Student: One lysine on a helix of the target is ringed by side chains from both chains of this antibody Fv. The target is an antitoxin SocA-like Panacea domain-containing protein from a Thermoprotei archaeon.

Target: MSSKEIVAYVMWKLGCTHPFRISRLLLLAEYSYRETYGKALAEDLTYRGAEFGFYIEELPRIIEKYEKSGCIERDEQRKCLKFTCNPPSLSGAEKKLLDKIIDETRKLEDKQLNKLVLHHPLYSEIVKEMR

Starting Fv: VH: EVQLVQSGAEVKKPGESLNISCKASGYNFTDYLIAWVRQLPGKGLEWMGIIDLELDQTRYSPSFQGQVTISADKSISTAYLQWRSLKASDSAVYYCARDPDEEDKDGLWGRGTLVTVSS VL: QSVLTQPPSVSGAPGQRVTISCAGSSSNIGEFDYLYWYQQLPGTAPKLLIYGSNKRASGVPDRFSGSKSGTSASLAITGLQAEDEADYYCQSLDSRIKGTSVFGTGTKVTVL

The predicted pose of the binder on its target:
């Protein structure tokens, strides 16, 4: 499965959300998948360190692709993005994992979620140094 | 080799149907958007529409909405541009292009399909 | 139909600088960084020159540069060479209908 499909699903499930939260949920999913299956969930994503934690290098391009296909709605007031098309189908295992993570983190504020993500034991193995 | 290979030139009469093709090779077909572009004789480029091959979404320029159909067959990595009833004013070169983004630094265009519609 | 406005032609002597304007609106150039420039040599398909408003495509010489300000964009060619004689087009995403783009009207560059 491509990283684009996972991003679309996460955006669709969350509703209007900021890329900050999208990236944290993606890394949580990566942790869980690696712990469960011993391999990467999405090998085509690069997690890179930054002043305020990390960013996903490919995320702007994925959003660009979906915006060009007419599937992104921006809310300027709320500073969030909404996926407005039907998402691609995920495998049962991937969908189940993502649904669980979204449900378990739904009530966490962005600061709390970031803290959880940055302090995970796998963080330093996955997130590349700031450059 | 990474390429888009378009079907050959067409000579048609008004009222006839037409389906022209754009076959992709050398890359993952569903990872990119495919756009169709018209160029009338001696004129500039006109954006006709785009297909998202992952989501099966199509979007059309207002000038082309209802005039053509954009589709694809993912099993053979081929996009299509189709008319139900051609007009003489449809005489043009038609390009398919992989929509450029930061990952697509080379850009990728077909060589064009010449369509001539005359009585 | 929405279009981006370009001058019909510009010219320069070899070695000179020429610029090509691309005038849009708040619904296209003013809203998005998804701005592109293409070169079309006579009898050929267009070739990507610039993406992301100001980034050069692979193999494109440093003498080509793009910029954007407000609702307008510009392509500059420095050190003009005979092989630069071609048609040039800008393209931008346009939000008036989601998922659609518009091309510029095109500019013929003539090398004197």

Tutor: That is K68. Numbering runs sequentially along each chain; antibody residues carry HC (heavy chain) or LC (light chain), and unmarked residues are the target's. All structures and binding effects here are predictions and may be mistaken.

Student: HC L33 touches K65 and K68, LC F32 touches E67, and LC K98 meets G70 and the I72 backbone. Is HC L33V/LC F32Y/LC K98Y predicted to bind better, worse or the same?

Tutor: Better, so it becomes the incumbent, our best so far. Valine contacts K68 and S69, LC Y32 adds R74, and LC Y98 lies against G70 and E73, hydrogen-bonding to the R74 backbone. The tyrosines may help by covering this strand, though no replacement earns individual credit.

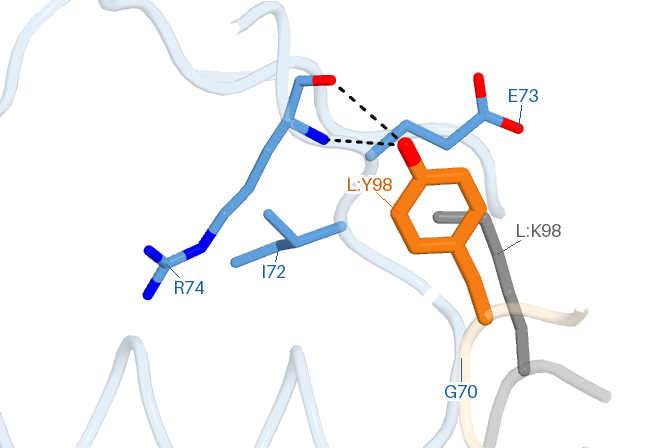
LC K98Y beside G70, I72, E73 and R74, with the old side chain gray, the new orange and target residues blue. Here and below, any dashes link polar atoms that lie close in one sampled model; the description keeps to bonds found in a majority of the models.

Student: In CDR-H2, HC L53 has no lasting contact, while HC L55 touches Y66, C71 and F83. Does HC L53P/L55I tend to improve or spoil predicted binding?

Tutor: It tends to improve it, and both are kept. Proline makes no contact and isoleucine retains only Y66, so contacts don't explain this. Perhaps proline steadies the loop.

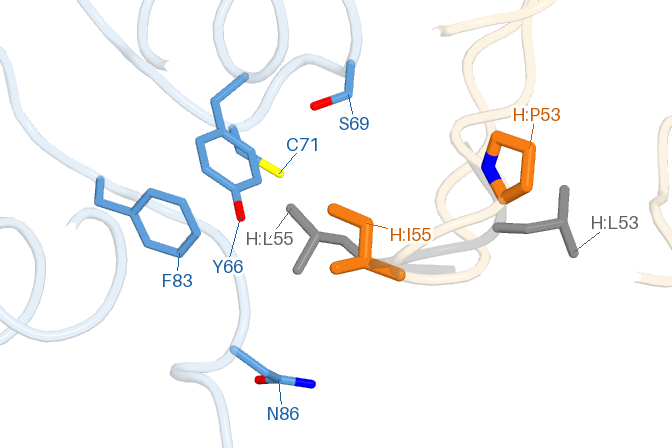
HC L53P/L55I with Y66, S69, C71, F83 and N86.

Student: HC D52 and HC E54 form salt bridges with K65 and hydrogen-bond to S69 and Y66 respectively; HC D101 touches R61. Is HC D52W/E54D/D101P expected to bind more tightly than the incumbent?

Tutor: No, far less tightly. Tryptophan spreads over K4, K65, Y66 and S69, aspartate pairs with K4, and proline stays against R61. Both K65 bridges vanish and HC V33 loses K68 and S69, which may outweigh the new packing.

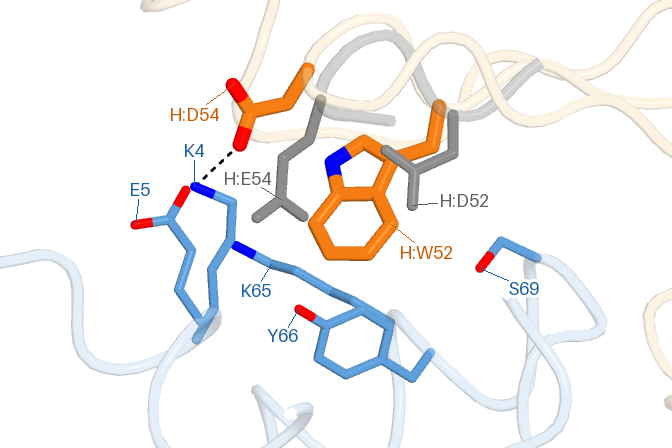
HC D52W/E54D with K4, E5, K65, Y66 and S69.

Student: Is HC D52W/E54D alone, replacing the same K65 partners, predicted to be better, worse or the same?

Tutor: Far worse. The new side chains sit as before, and HC V33 again loses contact, so the drop does not require the proline.

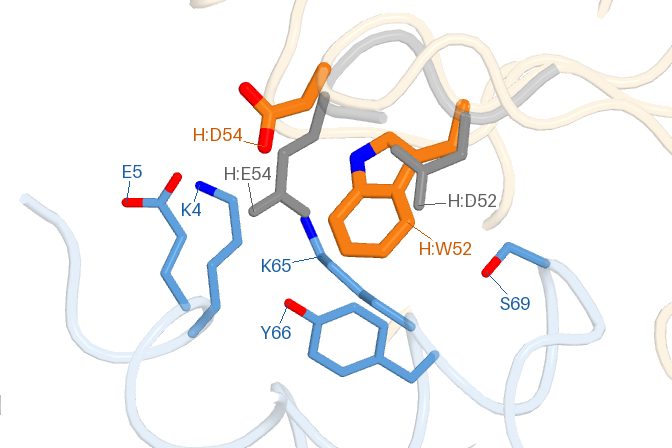
HC D52W/E54D with K4, E5, K65, Y66 and S69.

Student: HC D101 touches R61, LC Y32 touches R74, and LC Y34 lies along E64, E67 and K68, hydrogen-bonding to E67. Does HC D101F/LC Y32M/LC Y34F improve or spoil modelled binding?

Tutor: It spoils it badly. HC F101 spans R61, E64, K65 and K68, but methionine loses contact and LC F34, lacking the hydroxyl, keeps only E64. The light chain's weakened hold on E67 and R74 is a plausible cause.

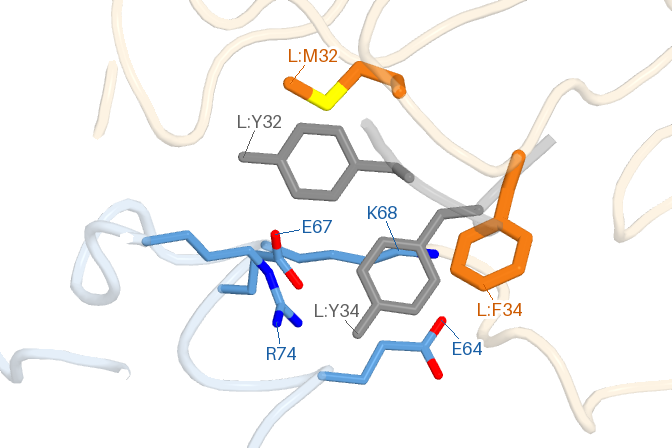
LC Y32M/Y34F with E64, E67, K68 and R74.

Student: LC Y36 hydrogen-bonds to K68. With those R61 and R74 partners also replaced, should HC D101Q/LC Y32L/LC Y36Q bind more tightly?

Tutor: No, far less tightly in the prediction. LC Q36 preserves the hydrogen bond and HC Q101 reaches R61, E64 and K65, but leucine only grazes E67. LC E31 loses R74, as in the previous variant, suggesting that the LC Y32 ring supports this edge.

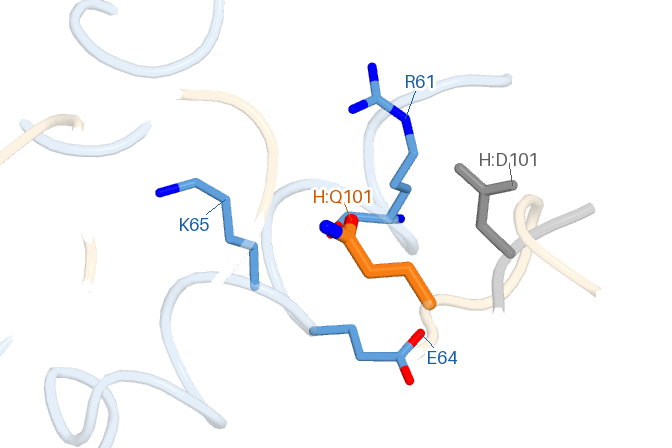
HC D101Q with R61, E64 and K65.

Student: HC D99 forms a salt bridge with K68, LC Y34 bonds to E67, and LC Y98 covers G70 and E73. How does HC D99N/LC Y34N/LC Y98S compare in predicted binding?

Tutor: Far worse, with no reliable placement to read contacts from. Removing a charge and two rings together probably strips away too much support.

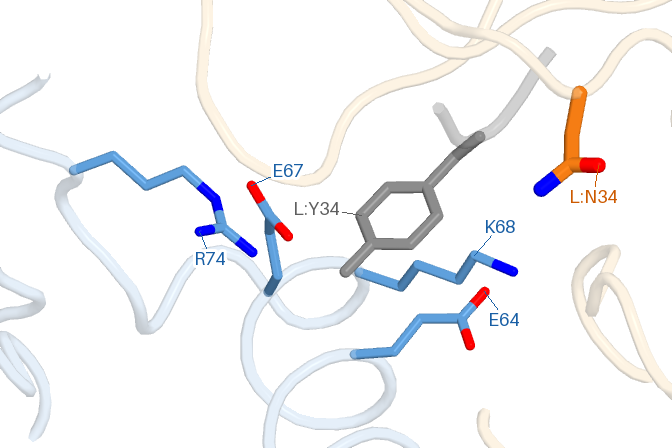
LC Y34N with E64, E67, K68 and R74.

Student: HC D31 pairs with K4, HC I55 touches Y66, and LC Y36 bonds to K68. Does HC D31T/HC I55L/LC Y36L improve or spoil computed binding?

Tutor: It seems to do neither, so the incumbent stays. Threonine brushes K4 and K65, LC L36 loses contact, and HC L55 reaches Y66, C71 and P88. Either the lost polar bonds matter little or added packing offsets them.

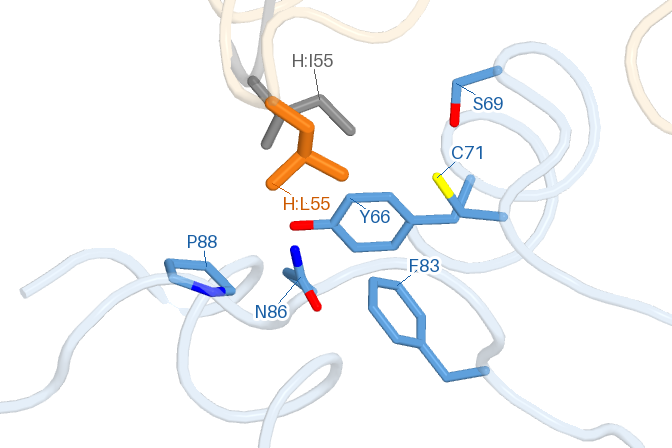
HC I55L with Y66, S69, C71, F83, N86 and P88.

Student: HC D52 holds K65 and S69, and HC D101 touches R61. Is HC D52W/D101P expected to bind more tightly?

Tutor: No, far less tightly. Tryptophan covers the same patch as before, and proline scarcely meets R61. HC E54, though retained, loses its K65 bridge, and HC V33 again loses K68 and S69. The bulky ring may hold the short valine off the helix.

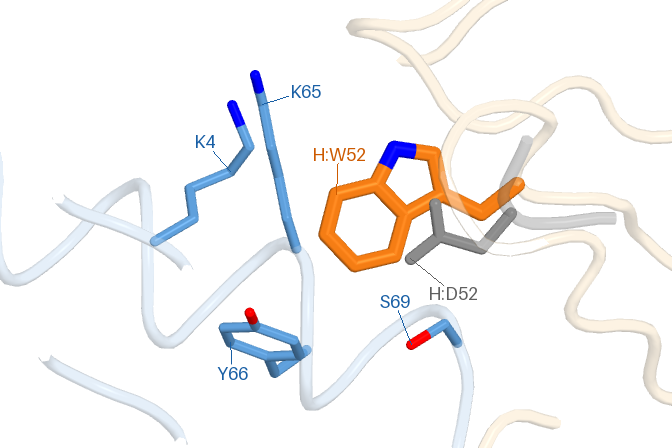
HC D52W with K4, K65, Y66 and S69.

Student: LC Y34 and LC Y36 bond to E67 and K68, and LC Y98 covers G70 and E73. Is LC Y34G/Y36F/Y98F predicted to be better, worse or the same?

Tutor: Far worse. LC F98 keeps both contacts, LC F36 skims K68, and glycine touches nothing. Since an earlier variant tolerates losing LC Y36, the missing LC Y34 ring is the likeliest cause.

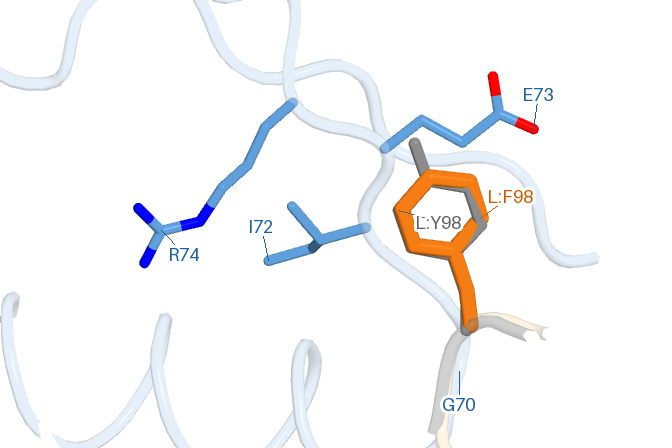
LC Y98F with G70, I72, E73 and R74.

Student: HC D31 pairs with K4, HC Y32 brushes K65, and HC D99 pairs with K68. Does HC D31P/Y32D/D99W improve or spoil predicted binding?

Tutor: It spoils it greatly, and the antibody shifts. Proline's backbone bonds to K65 and HC D32 makes no steady contact. Tryptophan rests against K68 but cannot balance its charge, which may explain the loss.

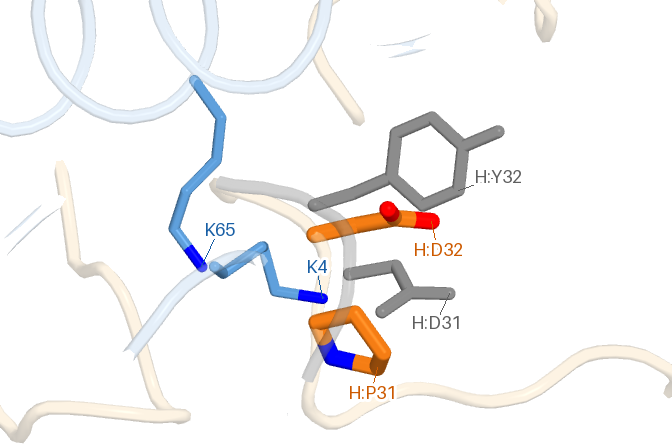
HC D31P/Y32D with K4 and K65.

Student: HC D52 holds K65 and S69, while LC L93 touches E67 and K68. Should HC D52S/LC L93R bind more tightly?

Tutor: No, the prediction is far weaker, without a trustworthy arrangement. Removing an acid and adding a base plausibly suits these two lysines poorly.

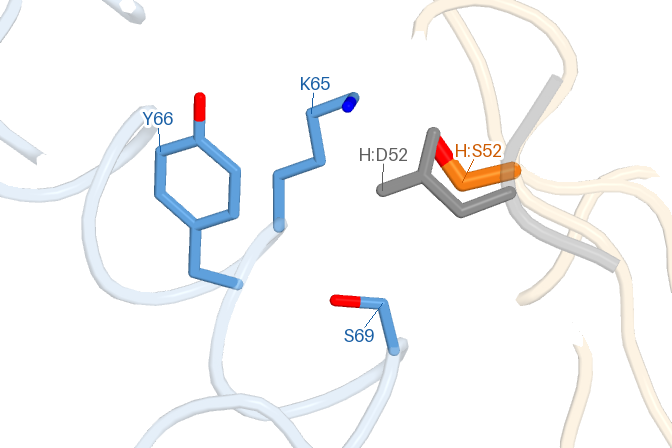
HC D52S with K65, Y66 and S69, the variant laid onto the incumbent's pose.

Student: HC V33, HC D99 and LC Y34 all contact K68. Is HC V33Y/HC D99Y/LC Y34T expected to be better, worse or the same?

Tutor: Far worse. The antibody docks elsewhere, with HC Y33 against F52 and K115, HC Y99 grazing K111, and threonine out of contact. The pocket for K68 is probably dismantled.

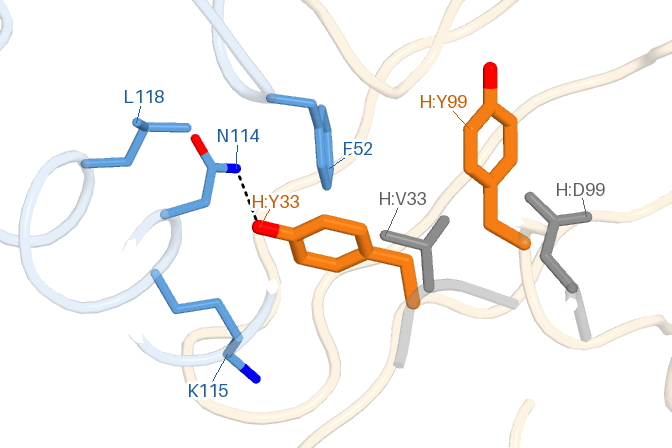
HC V33Y/D99Y with F52, N114, K115 and L118, the old binder laid onto the new pose.

Student: HC V33 touches K68 and S69, HC D52 holds K65 and S69, and HC D101 touches R61. Does HC V33L/D52W/D101P improve or spoil modelled binding?

Tutor: It improves it, and all three carry forward. Leucine reaches K65, K68 and S69, tryptophan covers K4, K65, Y66 and S69, and proline meets R61. Only the leucine separates this from the far worse HC D52W/D101P, so its extra length apparently restores packing beside the tryptophan.

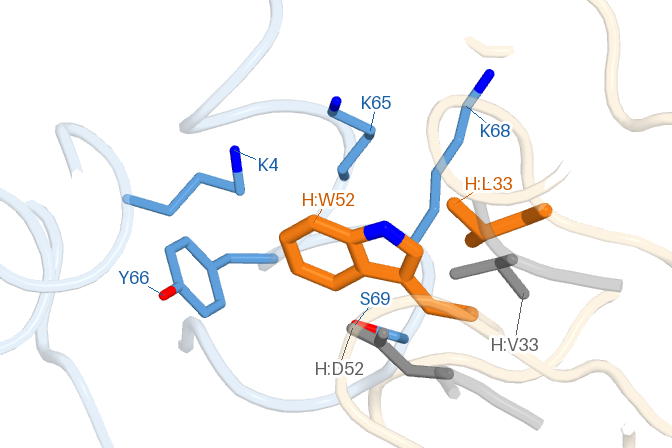
HC V33L/D52W with K4, K65, Y66, K68 and S69.

Student: HC I55 touches Y66; HC Q57 touches C71 and bonds to the S69 backbone. Is HC I55M/Q57S expected to bind more tightly?

Tutor: No, less tightly. Methionine only brushes Y66, and serine only brushes S69. HC R59 takes up the backbone bond, but thinner packing and a lost bridge between HC E103 and R61 may cost more.

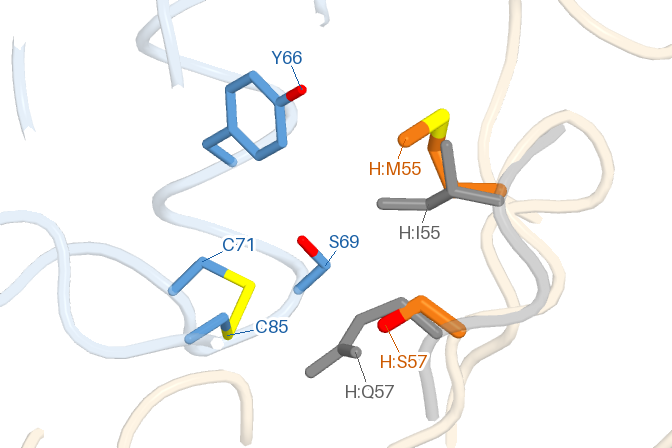
HC I55M/Q57S with Y66, S69, C71 and C85.

Student: Which design comes out best overall?

Tutor: The incumbent, predicted to bind far better than the start. It carries HC D52W/L53P/L55I/D101P and LC F32Y/K98Y, with HC L33 restored.

Final Fv: VH: EVQLVQSGAEVKKPGESLNISCKASGYNFTDYLIAWVRQLPGKGLEWMGIIWPEIDQTRYSPSFQGQVTISADKSISTAYLQWRSLKASDSAVYYCARDPPEEDKDGLWGRGTLVTVSS VL: QSVLTQPPSVSGAPGQRVTISCAGSSSNIGEYDYLYWYQQLPGTAPKLLIYGSNKRASGVPDRFSGSKSGTSASLAITGLQAEDEADYYCQSLDSRIYGTSVFGTGTKVTVL

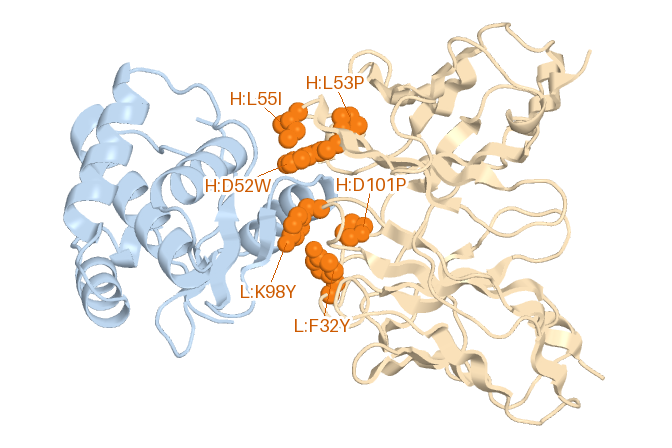
The final complex, target pale blue and binder pale orange, with side chains that differ from the start as orange spheres.

Student: What does this target want from a binder?

Tutor: The predictions favor enclosing K68 with an acid at HC D99 and a tyrosine at LC Y34, which also bonds to E67, though neither is replaced alone. They favor aromatic rings at LC Y32 and LC Y98 beside R74 and E73, branched hydrophobic packing from HC I55 on Y66, and the reach of HC Q57 to the S69 backbone. Around K65, HC W52 is favored when paired with HC L33. They disfavor that tryptophan beside HC V33, and combinations that remove the acid facing K68 or strip the CDR-L1 tyrosines.